# Swapping side chains in a minibinder against a bacterial transcriptional regulator

The starting design was a helical minibinder of 94 residues, modelled with its second and third helices lying across the strands and neighbouring loops of a transcriptional regulator from Pseudomonadota. All structures and binding effects described here came from computation rather than measurement.

Target sequence: MAKSTINQAVRIFYDKAVLPDGGIVEMVIWQVPEPVPPTTHGLKYRLFYGKDGERIVGYDNERGKGDHRHFKSRETAYRFVSSEKLVADFLADVDKARGDA

Starting design: MLEELSLEELKEKLKELIKRMISEVEELENNEIIDFMEGLYELIGEDVFDRLWFAYISGKPASPETIKKFDEKLDENEDELKEFVEFAEKILNR

Backbone model:
């Protein structure tokens, strides 16, 4: 390797699927060496479902915002528990959004 | 060093840096990817960022409407644009 990695961000989860109707689901989770303020857990994530050029469901913790959930036009704070629950909650919302269509 | 660039030149440079980021993403460290994403998000806001993200993951060009919104955000945030261009060059030109 060209460099030694100590205390750096590591991508611990990634998945992407193109749905039959053209919708796209993409999930990425990194473990980060410092919590992303104002959160106190050690993950950075962006879970995204979109169709026709627009986001429909999103879970992210962009710096300064904290853990957030986007479902259609709604935006709410998200109570983070674990990466496993995060993915499950996101996929449940994707199923819900697709069922409403 | 970027003090002499016009707004239009800064916008063009940012567009080139985004293309480079995408083409070089597998060669970047995760910290650099995260920092680039967060900085761009702060510069252009959630709606425009998500539309560009969708275009990127779909492999399709961004719509004309998305490009117009992107340009409008940059027009509104020239100082922040200059700061982000300097930051992005440091990531990509090391």
């Amino acid at each position: 390797m060209a460099k030694s990695t100590i205390n750096q961000a590591v991508r611990i989860f990634y998945d992407k699927a193109v749905l039959p109707d053209g919708g796209i689901v993409e999930m990425v989770i990194w473990q980060v060496p410092e919590p992303v303020p104002p959160t106190t857990h050690g993950l950075k994530y962006r879970l995204f479902y979109g169709k026709d050029g627009e986001r429909i469901v999103g879970y992210d913790n962009e710096r300064g915002k904290g853990d957030h959930r986007h479902f259609k036009s709604r935006e709410t704070a998200y109570r983070f528990v674990s990466s496993e629950k995060l993915v499950a909650d996101f996929l449940a919302d994707v199923d819900k959004a697709r069922g409403d269509a | 060093m970027l003090e002499e660039l016009s707004l239009e030149e800064l916008k063009e440079k940012l567009k080139e840096l985004i293309k480079r980021m995408i083409s070089e993403v597998e060669e970047l460290e995760n910290n650099e990817i995260i920092d680039f994403m967060e900085g761009l998000y702060e510069l252009i806001g959630e709606d425009v960022f998500d539309r560009l993200w969708f275009a990127y993951i779909s492999g399709k060009p961004a719509s004309p409407e998305t490009i117009k919104k992107f340009d409008e955000k940059l027009d509104e945030n020239e100082d922040e644009l200059k700061e982000f261009v300097e930051f992005a060059e440091k990531i990509l030109n090391r």

On the binder's helix 2, Asn30, Ile34 and Met37 gathered around target Trp30, while Glu38 paired with target Lys44 and Arg63. On helix 3, Glu46 and Asp50 faced a basic patch formed by the target's Arg46, Arg55 and Lys65. Further along that helix, Trp53, Phe54 and Ile57 surrounded target Phe48. Each mutant was made from the best design so far and compared with it.

## N31Y and E46G

The first mutant, N31Y with E46G, came out behind the starting design in the prediction. Binder Tyr31 rested against target Gln8 but lost the asparagine's hydrogen bond to the Ala9 backbone. Gly46 gave up the glutamate's salt bridges to target Arg55 and Lys65 and its hydrogen bond to His70. Glycine also tends to destabilize helices, although either swap could have contributed.

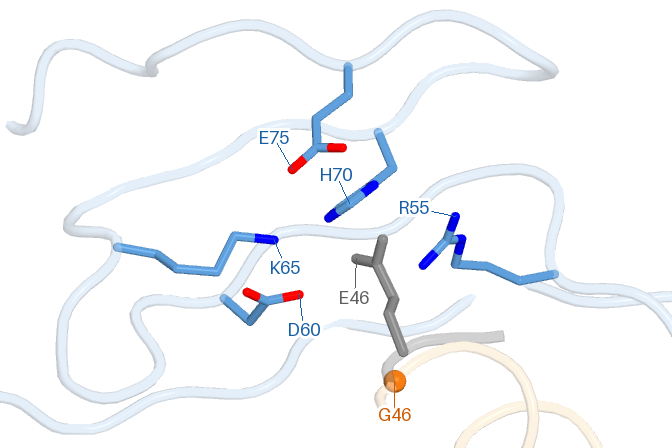
E46G, with the old side chain in gray, the new residue in orange, and target Arg55, Lys65 and His70 in blue. Only one of the repeated predictions is pictured each time, with dashes for its possible hydrogen bonds; only those that persist from model to model count as bonds in the text.

## D50W and R51N

With D50W and R51N, the modelled interaction became much weaker. Binder Asp50 had formed salt bridges with target Arg46 and Arg55, whereas Arg51 had only grazed target Gly53. The mutant could not be placed reliably, so its contacts are unknown. A bulky, neutral tryptophan plausibly fitted poorly where a small acid had sat between arginines.

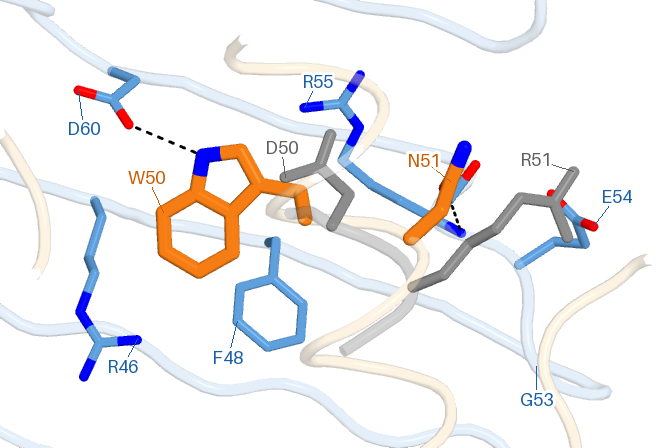
D50W and R51N beside target Arg46, Phe48, Gly53 and Arg55.

## F49Y and F54I

The mutant carrying F49Y and F54I was expected to be a weaker binder. Tyr49 lay against target Arg46 just as the phenylalanine had. Ile54 kept target Phe48 and Gly53 but exchanged Ile24, Gly50 and Lys51 for Glu54 and Arg55, suggesting that a branched side chain could not cover the same surface as a flat ring.

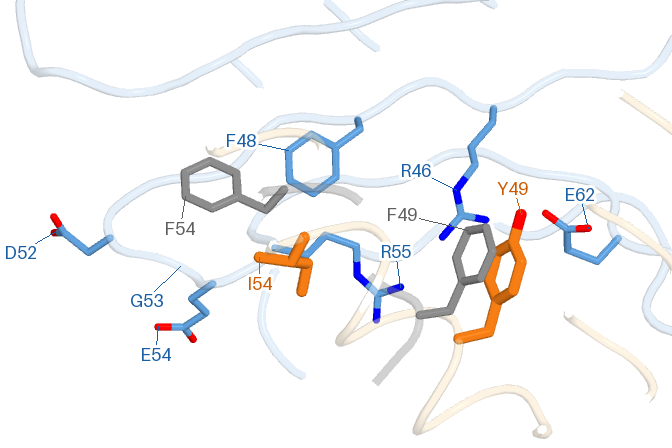
F54I and F49Y with target Arg46, Phe48, Gly53 and Arg55.

## I34D and F54N

Combining I34D with F54N put the mutant far behind in the prediction, with no dependable binding arrangement. Binder Ile34 had leaned on target Trp30 and Lys44, and Phe54 had covered the patch around target Ile24 and Phe48. The polar replacements probably removed hydrophobic packing from both helices at once.

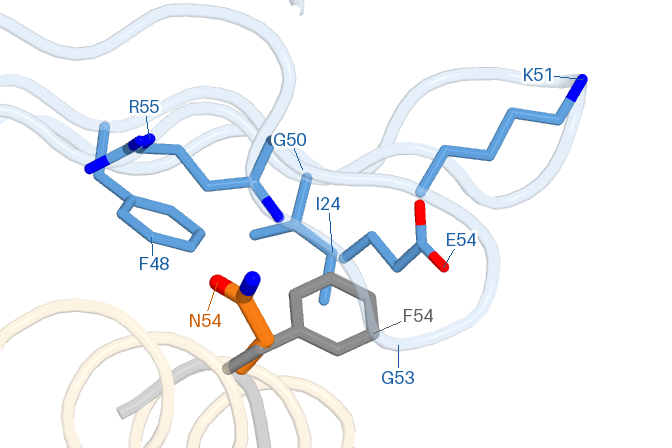
F54N, overlaid on the earlier design's pose, near target Ile24, Phe48 and Gly50.

## Y41N, F49Q and I57D

The triple swap Y41N, F49Q and I57D greatly weakened the modelled interaction. Binder Asn41 hydrogen-bonded to target Glu62, but Gln49 lost the contact with target Arg46. Asp57 traded the isoleucine's packing against target Ile24, Glu26 and Phe48 for a salt bridge to Lys16. It also brought negative charge close to Glu26, which may have offset the new attraction.

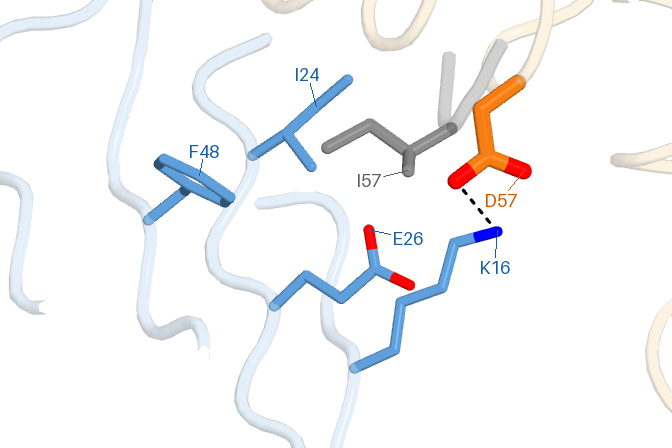
I57D among target Lys16, Ile24, Glu26 and Phe48.

## N30L, F54S and I57D

A far weaker binder was predicted from N30L, F54S and I57D, and no trustworthy complex emerged. Leucine's side chain cannot make the hydrogen bonds that binder Asn30 had offered target Ala9 and Trp30. Serine and aspartate, meanwhile, probably left the target's nonpolar Ile24 and Phe48 poorly covered.

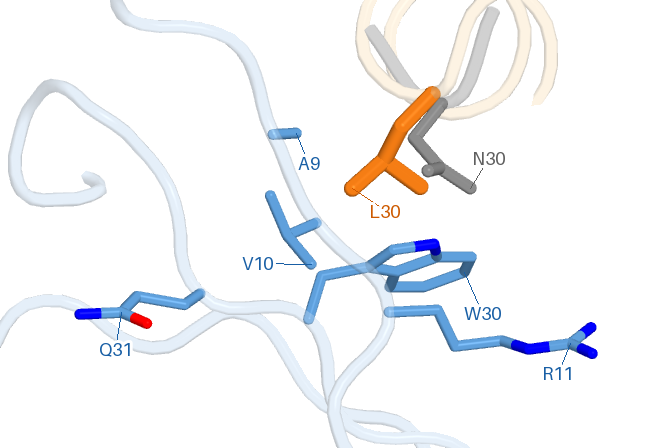
N30L, superimposed on the earlier pose, beside target Ala9, Arg11 and Trp30.

## D50E and W53I

The D50E and W53I mutant fell far behind in the prediction, and its placement was uncertain. Binder Trp53 had hydrogen-bonded to target Glu26 while lying against Arg46 and Phe48, and isoleucine has neither its ring nor its side-chain donor. Glu50 preserved the binder's negative charge, though its extra length may also have mattered.

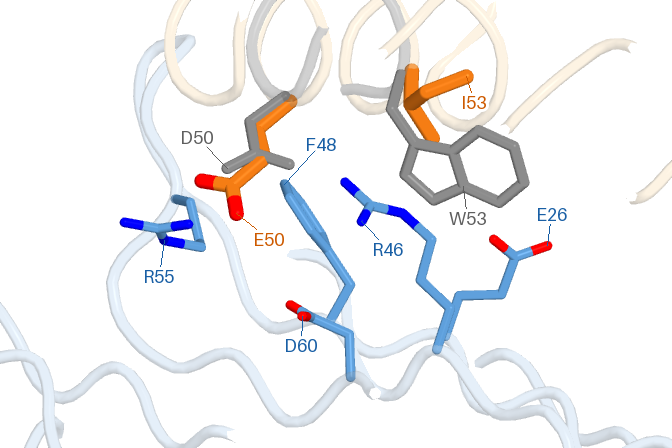
D50E and W53I, laid onto the earlier pose, with target Glu26, Arg46, Phe48 and Arg55.

## N30E, D35N and W53Y

With N30E, D35N and W53Y, the modelled interaction grew stronger. Binder Glu30 lost the hydrogen bond to target Ala9, kept the one to Trp30 and reached Arg11, a suitable neighbour for an acid. Where Asp35 had made no lasting contact, Asn35 hydrogen-bonded to the backbone of target Ile6, and binder Asn31 gained backbone bonds to Ile6 and Asn7. Tyr53 preserved the tryptophan's contacts with target Glu26, Arg46 and Phe48.

A closer hold on the target's N-terminal loop may have helped, but no swap was tested alone. This mutant became the best design so far, and all three swaps were carried forward.

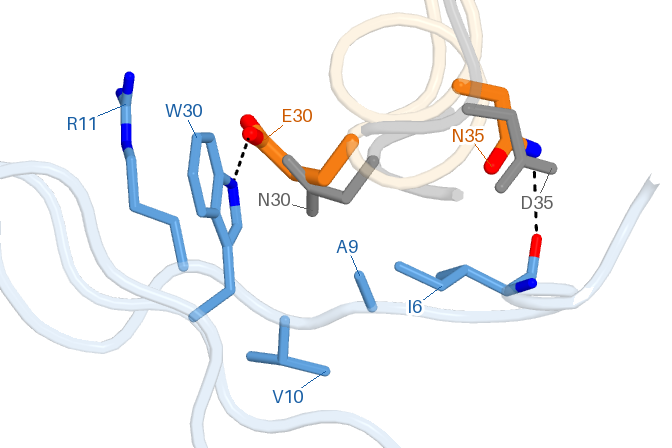
N30E and D35N alongside target Ile6, Ala9, Arg11 and Trp30.

## E42D, F49E and K90S

Adding E42D, F49E and K90S left the prediction essentially unchanged, and the swaps were not kept. Binder Asp42 exchanged contact with target Met1 for a salt bridge to Arg63, while Glu49 replaced ring packing against target Arg46 with a salt bridge. Position 90, on helix 5, had no stable partner before or after. The new charge pairs may simply have balanced the lost packing.

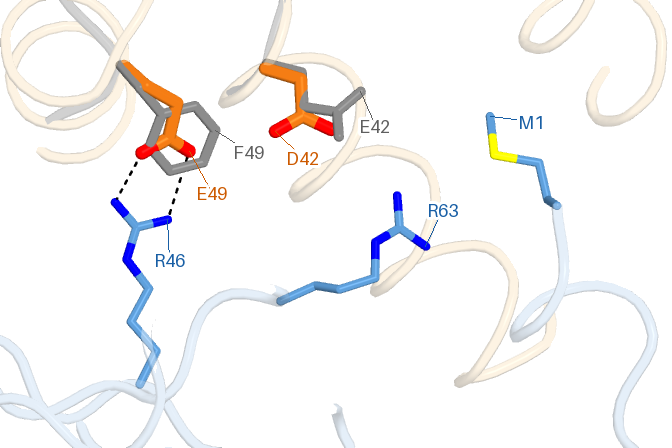
E42D and F49E with target Met1, Arg46 and Arg63.

## N35D and F54Q

N35D with F54Q was expected to give a much weaker binder, and the model found no convincing fit. The first swap removed the asparagine that had bonded to target Ile6. The second again put a polar group opposite target Ile24 and Phe48. Since the starting design had tolerated Asp35, Gln54 was the likelier cause.

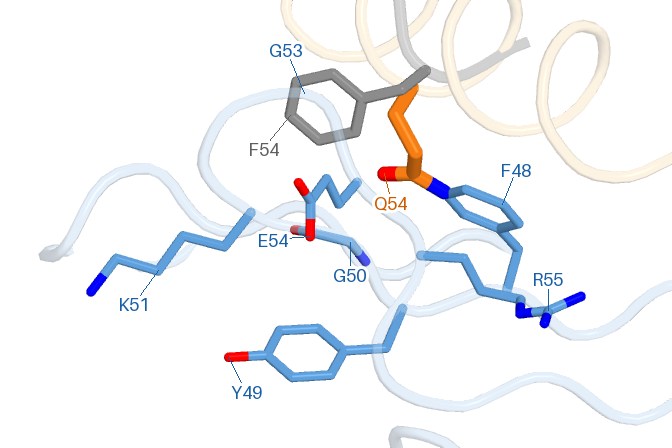
F54Q, overlaid on the earlier pose, near target Phe48, Gly50, Lys51 and Gly53.

## E30A, R51D and Y53W

The prediction placed E30A, R51D and Y53W far behind the best design so far. Binder Ala30 still touched target Ala9 but no longer reached Arg11 or Trp30. Asp51 lost a salt bridge that Arg51 had by now formed with target Glu54, and Trp53 kept target Glu26 and Phe48 but lost Arg46. These losses on both helices probably added up.

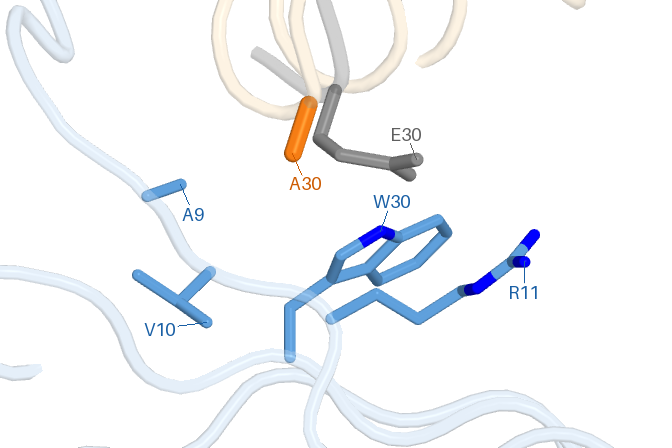
E30A facing target Ala9, Arg11 and Trp30.

## I34V, E42Y and Y53W

The modelled interaction weakened with I34V, E42Y and Y53W. The shorter Val34 retained target Trp30 and Lys44 but lost Ile6. Tyr42 found new contacts with target Lys3 and Arg63, and Trp53 kept the tyrosine's partners. Looser packing at Ile6 is one possible cause, but the contacts give no clear explanation.

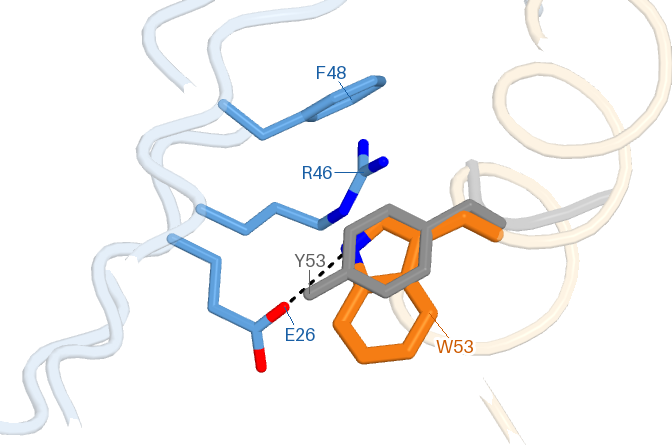
Y53W among target Glu26, Arg46 and Phe48.

## E42D, R51P and Y53E

Together, E42D, R51P and Y53E produced a far weaker predicted binder. Asp42 again paired with target Arg63. Glu53 formed a salt bridge with target Arg46 but surrendered the tyrosine's hydrogen bond to Glu26 and its packing against Phe48. Pro51 lost the pairing with target Glu54 and, lacking a backbone amide hydrogen, may have distorted helix 3.

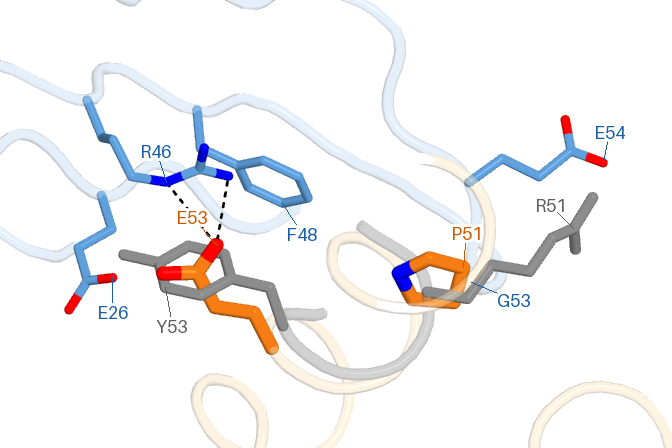
Y53E and R51P near target Glu26, Arg46, Phe48 and Glu54.

## Y41K and E46D

The Y41K and E46D mutant came out roughly level in the prediction and was set aside. Binder Lys41 gained a salt bridge to target Glu62 but approached the similarly charged Arg55. The shorter Asp46 held target Lys65 while losing Arg55 and His70. On this surface of mixed charges, gains and losses apparently cancelled.

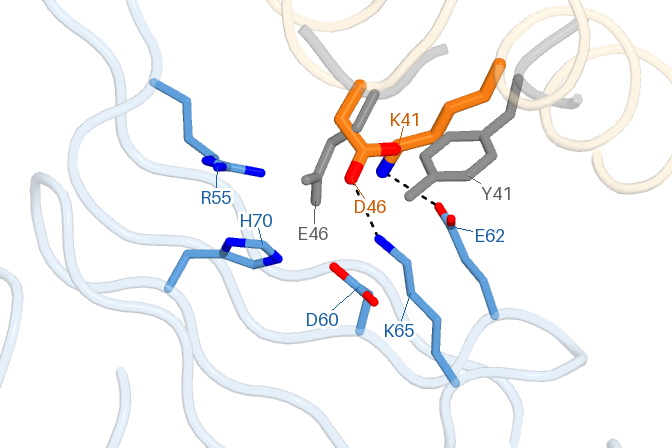
E46D and Y41K with target Arg55, Glu62, Lys65 and His70.

## E30W, E38D and D50A

A weaker binder was expected from E30W, E38D and D50A. The binder's new tryptophan spread over target Ala9 to Arg11 but lacked the hydrogen bond to the target's own Trp30. Asp38 kept the salt bridge to target Lys44 and lost that to Arg63, while Ala50 could pair with neither Arg46 nor Arg55 of the target. The added packing seemingly failed to repay these polar losses.

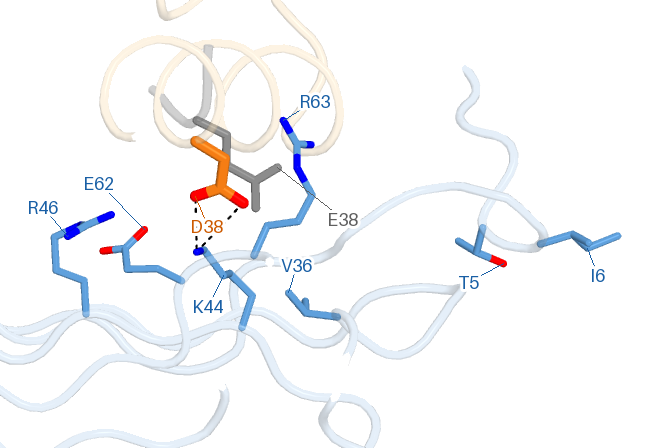
E38D beside target Lys44, Glu62 and Arg63.

## F49L and Y53W

The pair F49L and Y53W came out behind in the prediction. Binder Leu49 only brushed target Arg46, where the phenylalanine had packed, and Trp53 kept its hydrogen bond to target Glu26 but lost Phe48. Every return to Trp53 had now fared worse, hinting that tyrosine suited the site better, though other swaps always accompanied it.

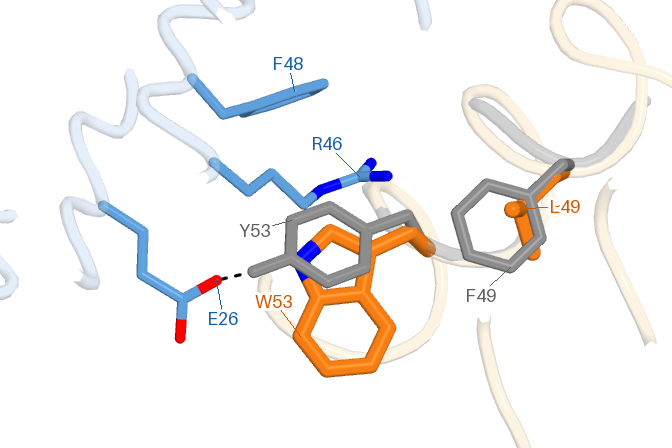
Y53W and F49L next to target Glu26, Arg46 and Phe48.

## E30D, E38Q and Y53E

Introducing E30D, E38Q and Y53E made the modelled interaction weaker. Binder Asp30 gained a salt bridge to target Arg11, but neutral Gln38 lost those to target Lys44 and Arg63. Glu53 paired with target Arg46 while sitting close to Glu26, probably turning a former hydrogen-bond partner into a source of repulsion.

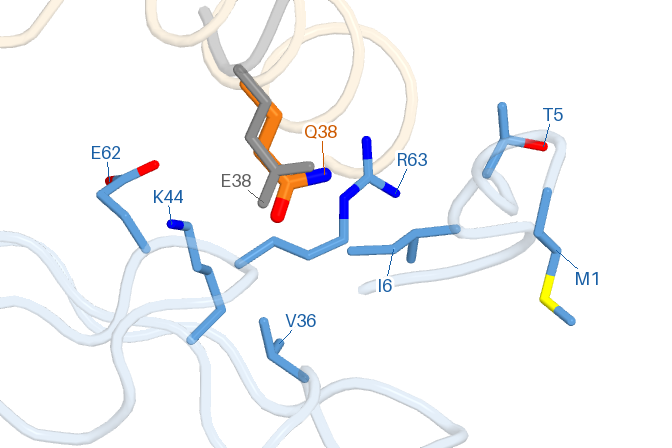
E38Q near target Ile6, Lys44, Glu62 and Arg63.

## M37F and D71L

The M37F and D71L mutant came out ahead in the prediction, and both swaps were kept. Binder Phe37, like the methionine, only skimmed target Arg46, and position 71 on helix 4 made no persistent target contact in either form. Binder Glu38 gained packing against target Arg63 but lost its salt bridge to Lys44, and Asp50 lost its bridge to target Arg46. These contacts do not explain the gain, which might reflect changes within the binder itself.

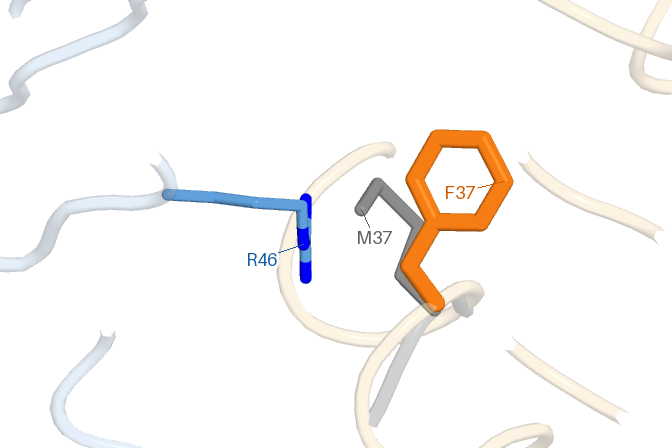
M37F beside target Arg46.

## The final design

The best design overall carried N30E, D35N, M37F, W53Y and D71L. Its interface was modelled with confidence, and it was expected to be a much stronger binder than the starting design.

Final design: MLEELSLEELKEKLKELIKRMISEVEELEENEIINFFEGLYELIGEDVFDRLYFAYISGKPASPETIKKFLEKLDENEDELKEFVEFAEKILNR

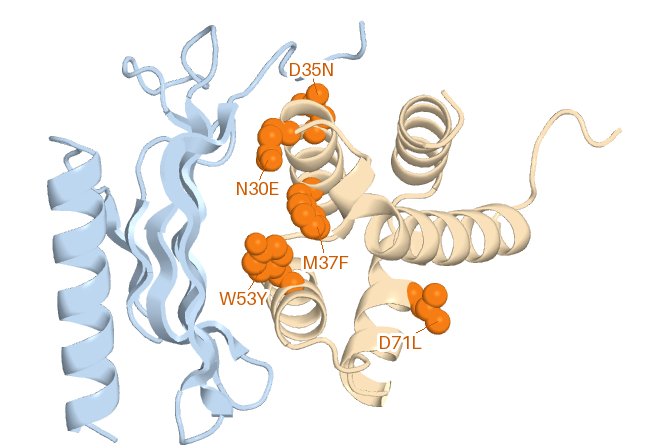
The whole final complex, with the target in pale blue, the binder in pale orange and the side chains that differ from the start as orange spheres.

## What this target wants from a binder

Because swaps always came in groups, preferences at single positions are inferences. On helix 3, the predictions favor a largely hydrophobic cluster over target Phe48 and Ile24: phenylalanine at 54, isoleucine at 57, and at 53 a ring that can hydrogen-bond to target Glu26, preferably tyrosine. Beside this cluster they favor Asp50 facing target Arg55, Arg51 facing target Glu54, and an acid at 46 for target Lys65.

On helix 2, they favor Glu30 and Ile34 against target Trp30, asparagines at 31 and 35 to bond with the backbone of the target's N-terminal loop, and Glu38 reaching target Arg63. Binder Phe37 and Leu71 are favored as a pair, while positions 41, 42 and 49 can accept some charged replacements that find an opposite charge.

The predictions argue against polar side chains at binder position 54, aspartate at 34 or 57, losing the ring at 53, replacing Asp50, and putting glycine or proline into helix 3. They give no support to trading the packing around target Phe48 for an extra salt bridge.